How does a small protein grip a surface where greasy side chains lie among charged ones, beside a strand whose backbone offers hydrogen bonds? That is the problem posed by this site on the HTH LytTR-type domain-containing protein from Fructilactobacillus lindneri.

The target sequence is: MKIYFNIKDSFIDPFVTINAKEKTKSLEELAVDIERITKQKLIYGYVDNQKFAIPLQEIIRFYTYQNIVYCKTDRQNYRIKQRIYQLNNLLSAKEFVQISSSEVVNLDYVKQFSLSKLGSYEVRLKNNEILFASRRFVQKIKRELI

The starting design, a 71-residue minibinder, is: MITVAEIEKGDKRIRILRVNDYELTLVQKGKKRYYLFIEEPDTDDFTINFVDSEEEFEELLKKIIEEIKKQ

The predicted pose of the binder on its target:
């Protein structure tokens, strides 16, 4: 198997593509081994010029403010380099779900999704914070969870 | 209260109940994750409750059924 590097400034996070004539059992095993070796259990965030390694389980949500993506934890908010759409490639959809074009939430911190009197969905967190979700994303979440 | 279906799907155990006009979907995923879906009558609208223990889940389910029956 040959290995090539494709280096571009637009790639924020590295990824692996396996190119083959067919998807064999041995290639499936290779993919599992690559995921095990490269499995990311943390993400990097920044406060001012200081870099922090943030365990994914401590992250309550990701949100956008003034075109910058932040992650919120109990300790503080960190600026991250990823865009919302890139988070979908990095995070497990069974643990982190997108609730709007600008926000991703950790299901471990969610207490309830419910329809508000105004016709939008409310996302109640375990700390009683209220977020808002669009109907389209909530319908997708239902399909993924059942 | 009527049990409509019981389904095993991968690591999930799914139970569907009908209480009056409401449909409740109970999902147990693994040992520690419980989802309670409550579908409103005559709409596609629903509520999802997330519960981390069997005890809390059964208590929540009992309360929801009692609330529906009061209507």
């Amino acid at each position: 198997m040959k290995i090539y590097f494709n280096i571009k400034d637009s790639f924020i996070d590295p990824f692996v593509t396996i190119n083959a004539k067919e998807k064999t059992k041995s290639l499936e095993e290779l993919a599992v081994d690559i995921e095990r070796i490269t499995k990311q259990k943390l993400i990097y965030g920044y406060v001012d010029n200081q870099k922090f390694a943030i365990p994914l389980q401590e992250i309550i949500r990701f949100y956008t403010y003034q075109n910058i993506v932040y992650c919120k934890t109990d300790r503080q908010n960190y600026r991250i380099k990823q865009r919302i759409y890139q988070l979908n490639n990095l995070l497990s959809a069974k643990e982190f779900v997108q609730i709007s074009s600008s926000e991703v939430v950790n299901l471990d911190y969610v207490k309830q999704f419910s329809l508000s009197k105004l016709g939008s969905y409310e996302v109640r967190l375990k700390n009683n914070e209220i977020l808002f979700a669009s109907r389209r994303f909530v319908q997708k979440i239902k399909r993924e969870l059942i | 209260m009527i049990t409509v279906a019981e389904i095993e799907k991968g690591d999930k155990r799914i139970r569907i109940l009908r209480v009056n006009d409401y449909e409740l979907t109970l999902v147990q995923k693994g040992k520690k994750r419980y989802y309670l879906f409550i579908e409103e009558p005559d709409t596609d609208d629903f509520t999802i409750n997330f519960v981390d223990s069997e005890e809390e889940f059964e208590e929540l389910l009992k309360k929801i059924i009692e609330e529906i029956k009061k209507q």

All structures and outcomes here are computed rather than measured, with each effect obtained by comparing predicted interfaces. Each step makes one or more substitutions in the parent, meaning the best design so far. Residues numbered above 71 belong to the target, and the others named are the binder's.

Is the V27T+E39D+N49V variant predicted to bind more strongly than the parent? No, about equally, so the parent stays. Thr27, like the valine, only grazes target Leu145 and Ile146, and the shorter Asp39 keeps the salt bridge to Lys142. Val49 gives up a hydrogen bond to Gln112. That bond seems dispensable, although new contacts elsewhere could mask its loss.

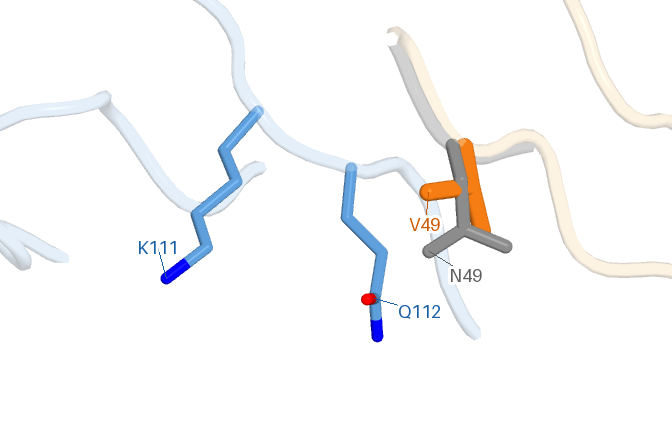
N49V beside target Lys111 and Gln112, with the old side chain gray, the new one orange and target residues blue, as in all close-ups. Only one of the repeated predictions is pictured each time, with dashes for its possible hydrogen bonds; only those that persist from model to model count as bonds in the text.

What should F37Q do to complex formation? It is predicted to disfavor it. On the binder's fourth strand, Phe37 rests against target Lys142, Leu145 and Ile146. Glutamine reaches Lys142 and Ile146, while a binder loop loses contacts with Arg135, Tyr121 and Gln139. A polar amide is probably a poor match for this largely hydrocarbon patch, and Phe37 stays.

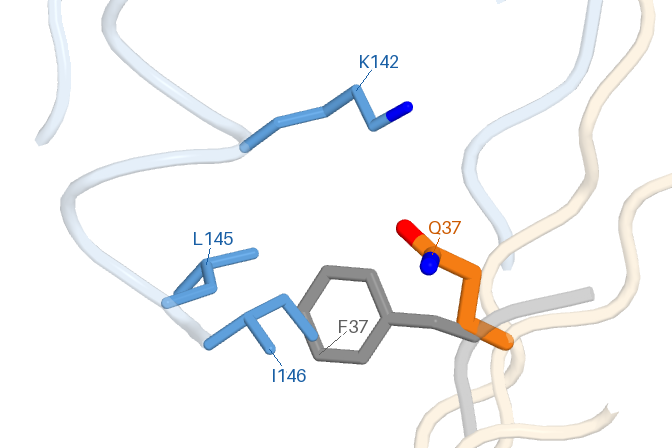
F37Q with target Lys142, Leu145 and Ile146.

In which direction does predicted binding move with R33E? Downward. Arg33, also on the fourth strand, forms a salt bridge with target Asp108. Glutamate puts a negative charge beside that same carboxylate, and turning attraction into repulsion likely explains the loss. The substitution is dropped.

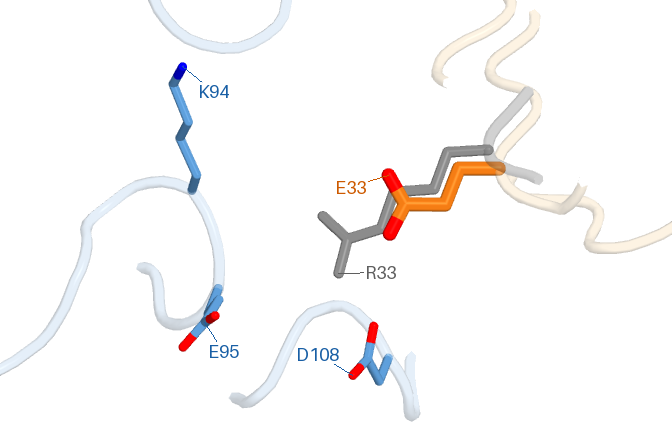
R33E with target Lys94, Glu95 and Asp108.

Is any binding penalty expected from K12L+R33N+F50Q? Yes, a large one, and the variant is discarded. In the parent, Lys12 hydrogen-bonds to the backbone at the target's C-terminus, Arg33 pairs with Asp108, and Phe50 nestles among Leu107, Val110, Lys111, Phe113 and Leu145. The variant cannot be placed reliably on the target. Two positive charges and an aromatic ring go at once, so no single substitution can be blamed.

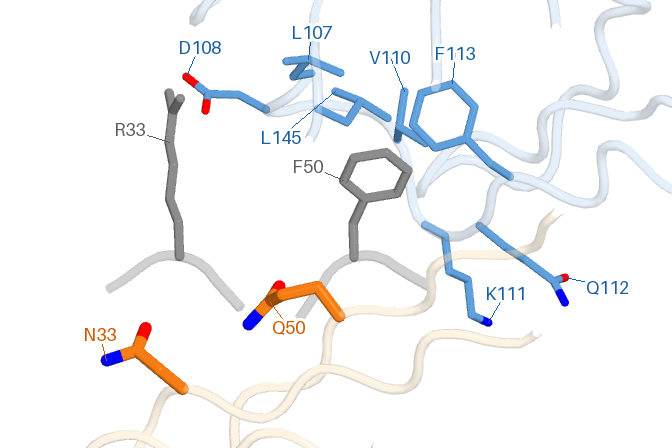
F50Q and R33N with target residues including Leu107, Asp108, Phe113 and Leu145.

If F37Y were the only difference from the parent, would modelled binding remain the same? No, it would decrease, so the parent stands. Tyrosine touches target Lys142 and Ile146 but not Leu145, and the binder loop loses the same contacts as with glutamine. Since the ring is preserved, the added hydroxyl, through its polarity or bulk, is the likely problem.

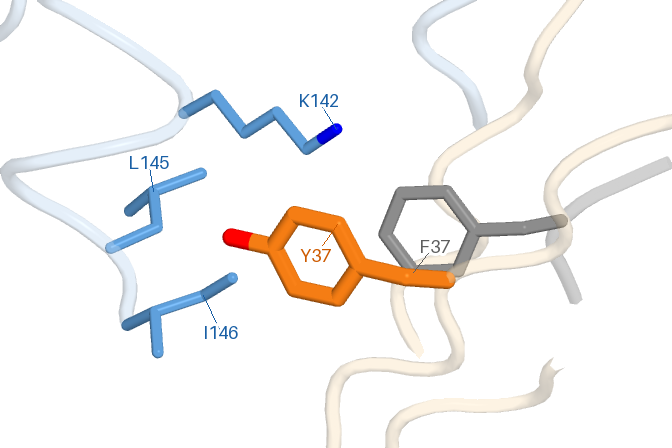
F37Y with target Lys142, Leu145 and Ile146.

Is the computed effect of D45F on affinity positive, negative or null? About null, and Asp45 is retained. This loop residue touches target Leu115 and forms a salt bridge with Arg135, whereas phenylalanine lies along Leu115, Ser116 and Lys117. Neighboring Phe46 moves its backbone hydrogen bond from Tyr121 to Leu115. The loop appears to trade one set of contacts for another of similar worth.

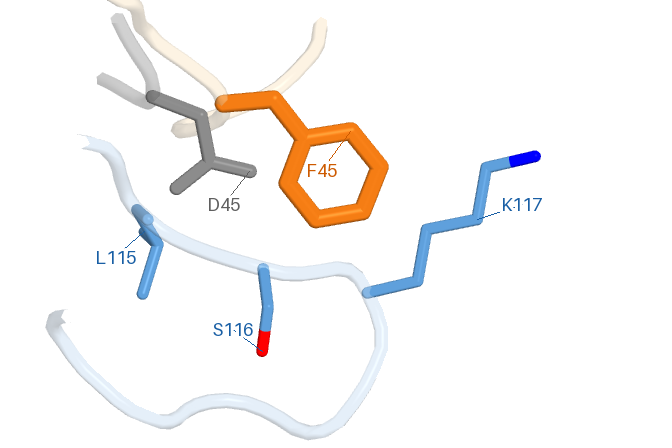
D45F with target Leu115, Ser116 and Lys117, the old binder laid onto the new pose.

Is the F37I variant a stronger predicted binder than the parent? Yes, and it becomes the parent. Isoleucine contacts target Lys142 and Ile146, as glutamine and tyrosine do, but is wholly nonpolar, which suggests that this patch rewards hydrocarbon without needing a ring. Binder Lys29 also ceases to sit near the like charge of Lys94. Asp44, Phe46 and Ile48 gain contacts, though the same gains bring no net benefit in the first step.

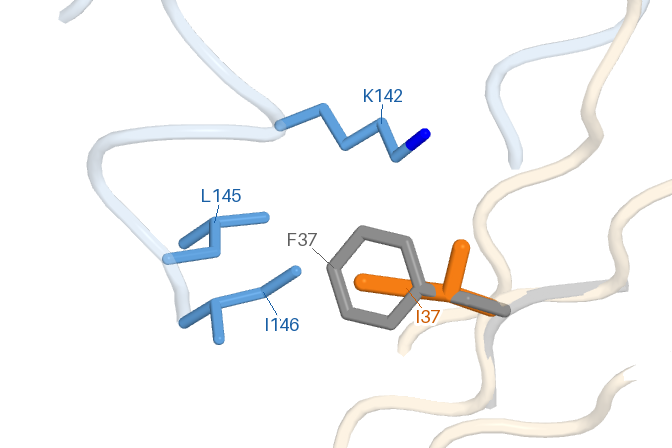
F37I with target Lys142, Leu145 and Ile146.

How should D44K affect complex formation? It is predicted to favor it, and Lys44 is carried forward. Asp44, in the binder loop, makes a backbone hydrogen bond to target Arg135, while the lysine makes no lasting contact. The contacts do not explain this improvement.

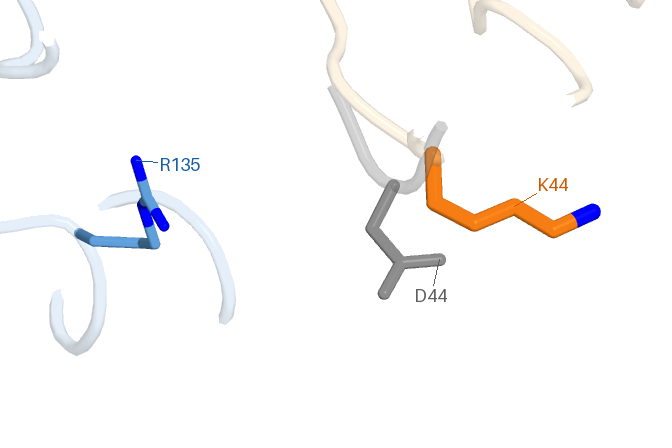
D44K with target Arg135.

Which way does modelled binding move with F50W? Sharply downward, so Phe50 stays. On the binder's fifth strand, tryptophan keeps the backbone pairing with target Lys111 and most of the packing, but loses Leu107 and picks up Gln112. Elsewhere, Ile37 parts from Lys142, Thr25 parts from Ile146, and Arg33 nears the like charge of Lys126. The larger ring probably fits the pocket poorly and disturbs the surrounding interface.

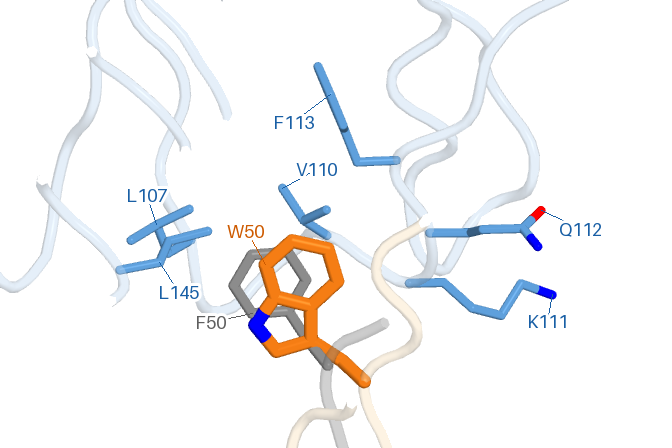
F50W with target Leu107, Val110, Lys111, Gln112, Phe113 and Leu145.

Does R33V+E39Q+F50L carry any predicted binding penalty? Yes, and the parent is kept. Val33 abandons the arginine's salt bridges to target Glu95 and Asp108, and Gln39 reduces the salt bridge with Lys142 to a hydrogen bond. Leu50 keeps the backbone pairing but packs against Phe113 alone. Each loss is a plausible cause, and this step cannot separate them.

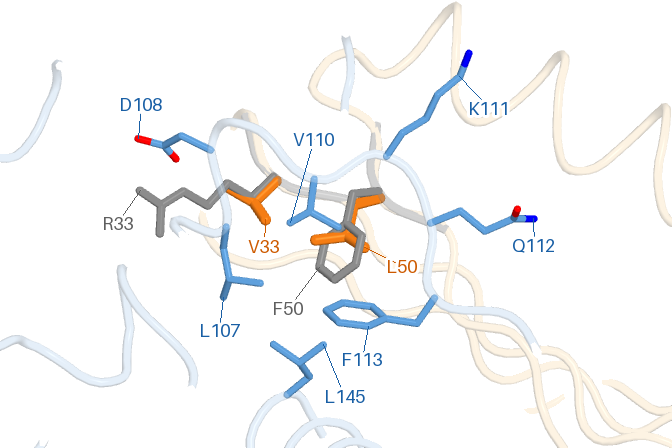
F50L and R33V with target residues including Leu107, Asp108, Lys111 and Phe113.

With K12V as the only difference, would computed binding stay the same? No, it would fall, so Lys12 remains. From the binder's second strand, the lysine hydrogen-bonds to the backbone of target Glu144, Leu145 and Ile146. Valine makes no persistent contact, and binder Lys9 also loses its bond to Ile146. A long side chain ending in an ammonium group likely suits the free carbonyls at this helix end.

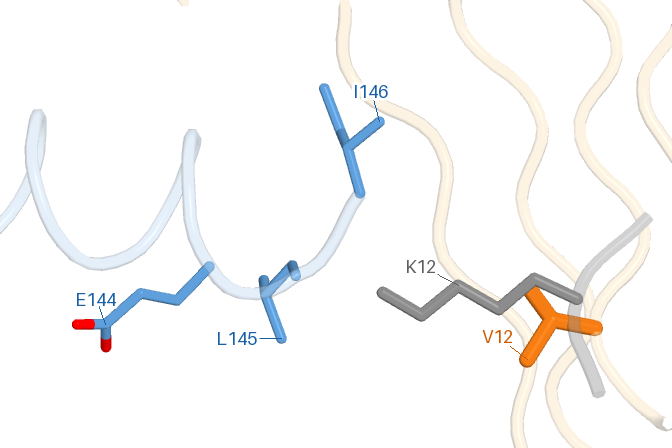
K12V with target Glu144, Leu145 and Ile146.

Is the predicted effect of F46P+I48L+K62E on affinity positive, negative or null? Positive, and all three enter the parent. Pro46 keeps the backbone hydrogen bond to target Tyr121 and the contact with Lys142, while shedding the ring's other packing. Leu48 stays paired with Phe113 but no longer touches Lys142 or Leu145. Position 62, in the binder's helix, is off the interface before and after. Elsewhere, Lys29 gains a salt bridge to Glu95, and the backbones of Lys44 and Asp45 bond to Gln139 and Tyr121, respectively. Proline may stiffen the loop in a useful shape, but the credit belongs to the set.

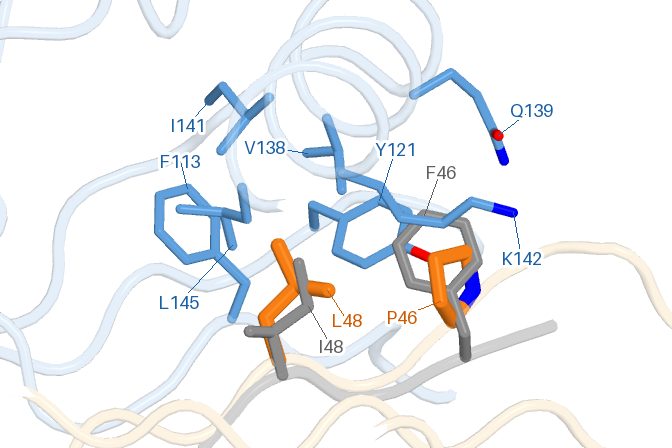
I48L and F46P with target residues including Phe113, Tyr121, Lys142 and Leu145.

Is K12A+N49S+F50L expected to bind more strongly than the parent? No, far more weakly, and it is set aside. No dependable bound arrangement emerges. Alanine cannot make Lys12's bonds to the target backbone, serine may fall short of Asn49's partner Gln112, and leucine offers less surface than Phe50. The result agrees with earlier losses involving positions 12 and 50, without isolating either.

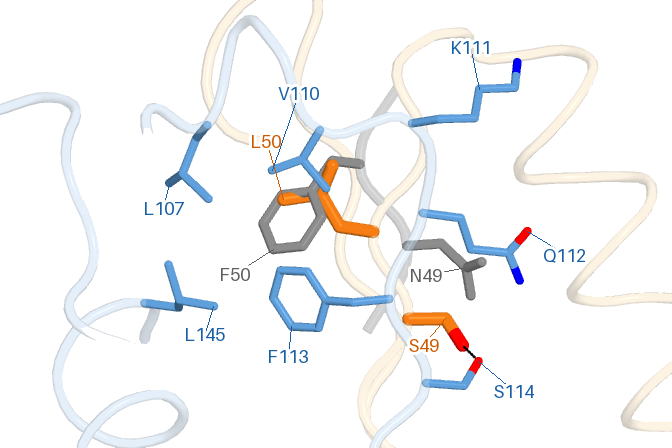
F50L and N49S with target residues including Leu107, Lys111, Gln112 and Phe113.

What is the forecast for complex formation with E39F? It is predicted to be strongly disfavored, so Glu39 stays. This fourth-strand glutamate forms a salt bridge with target Lys142, which a bulky, uncharged ring cannot reproduce. The variant has no reliable placement, so that explanation is an inference from the parent's contacts.

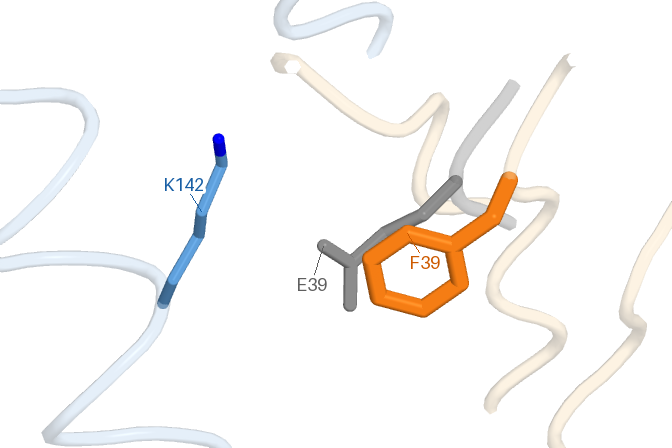
E39F with target Lys142.

Where does predicted binding go with E39L? Steeply downward, and the parent is unchanged. Leucine only brushes target Lys142, the binder shifts, and Lys9 and Lys12 lose their hydrogen bonds to the target's C-terminal backbone. Since both nonpolar replacements fare badly, while aspartate is tolerated in a combined step, a carboxylate here probably helps hold the binder in position.

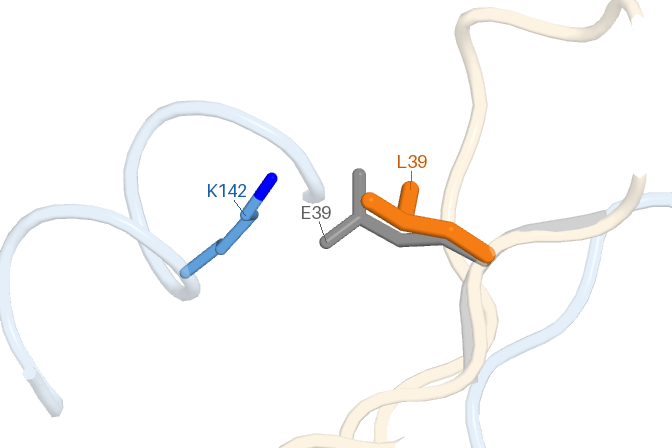
E39L with target Lys142, the old binder laid onto the new pose.

Is there any computed binding penalty from P46N? Yes, a large one, and Pro46 is kept. Asparagine preserves the contacts with target Tyr121 and Lys142 and even adds a hydrogen bond to Lys142. Farther away, however, binder Lys29 and Arg33 lose their salt bridges to Glu95. Local contacts do not account for the drop. Because phenylalanine and proline both serve here, a small polar residue may seat the loop less well.

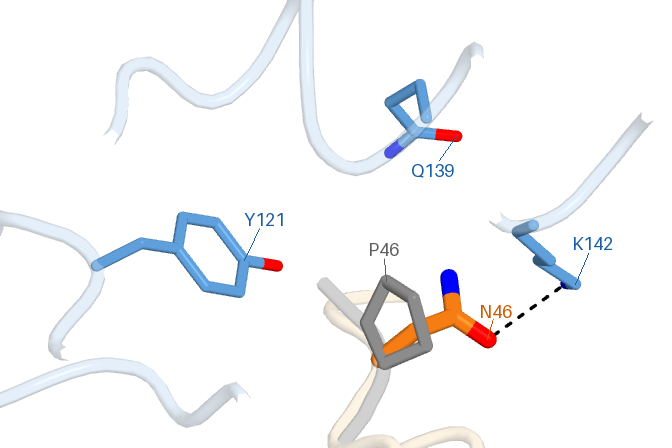
P46N with target Tyr121, Gln139 and Lys142.

The best design overall carries F37I+D44K+F46P+I48L+K62E. Its interface is confidently modelled, and it is predicted to bind far better than the starting design.

Its sequence is: MITVAEIEKGDKRIRILRVNDYELTLVQKGKKRYYLIIEEPDTKDPTLNFVDSEEEFEELLEKIIEEIKKQ

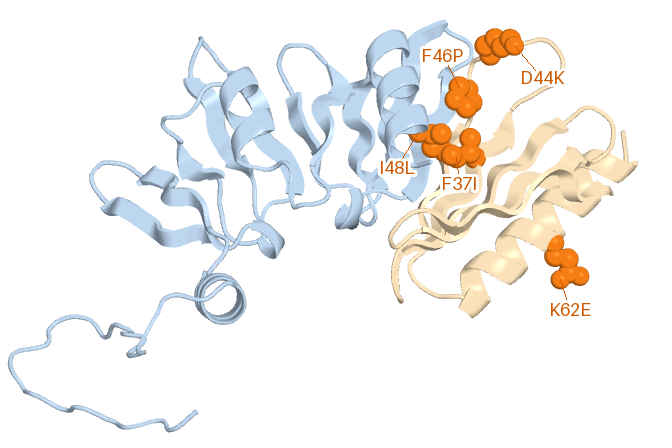
The whole final complex, with the target pale blue, the binder pale orange and the side chains that differ from the start as orange spheres.

What, then, does this target want from a binder? The predictions favor a strand that pairs with the backbone of target Lys111 and Phe113 through binder positions 50 and 48. They favor phenylalanine at 50 to fill the neighboring pocket, and a nonpolar side chain at 37, with isoleucine the best tried, against the target's C-terminal helix. Around this core they favor Glu39 facing Lys142, Arg33 facing Glu95 and Asp108, and Lys12 reaching the C-terminal backbone. The loop does best with Lys44 and with Pro46, the latter alongside Leu48 and Glu62, while position 45 accepts aspartate or phenylalanine.

The predictions argue against tryptophan at 50, polar groups at 37, nonpolar residues at 39, an acid at 33, valine at 12 and asparagine at 46. Every combination that shrinks Phe50 also fares worse.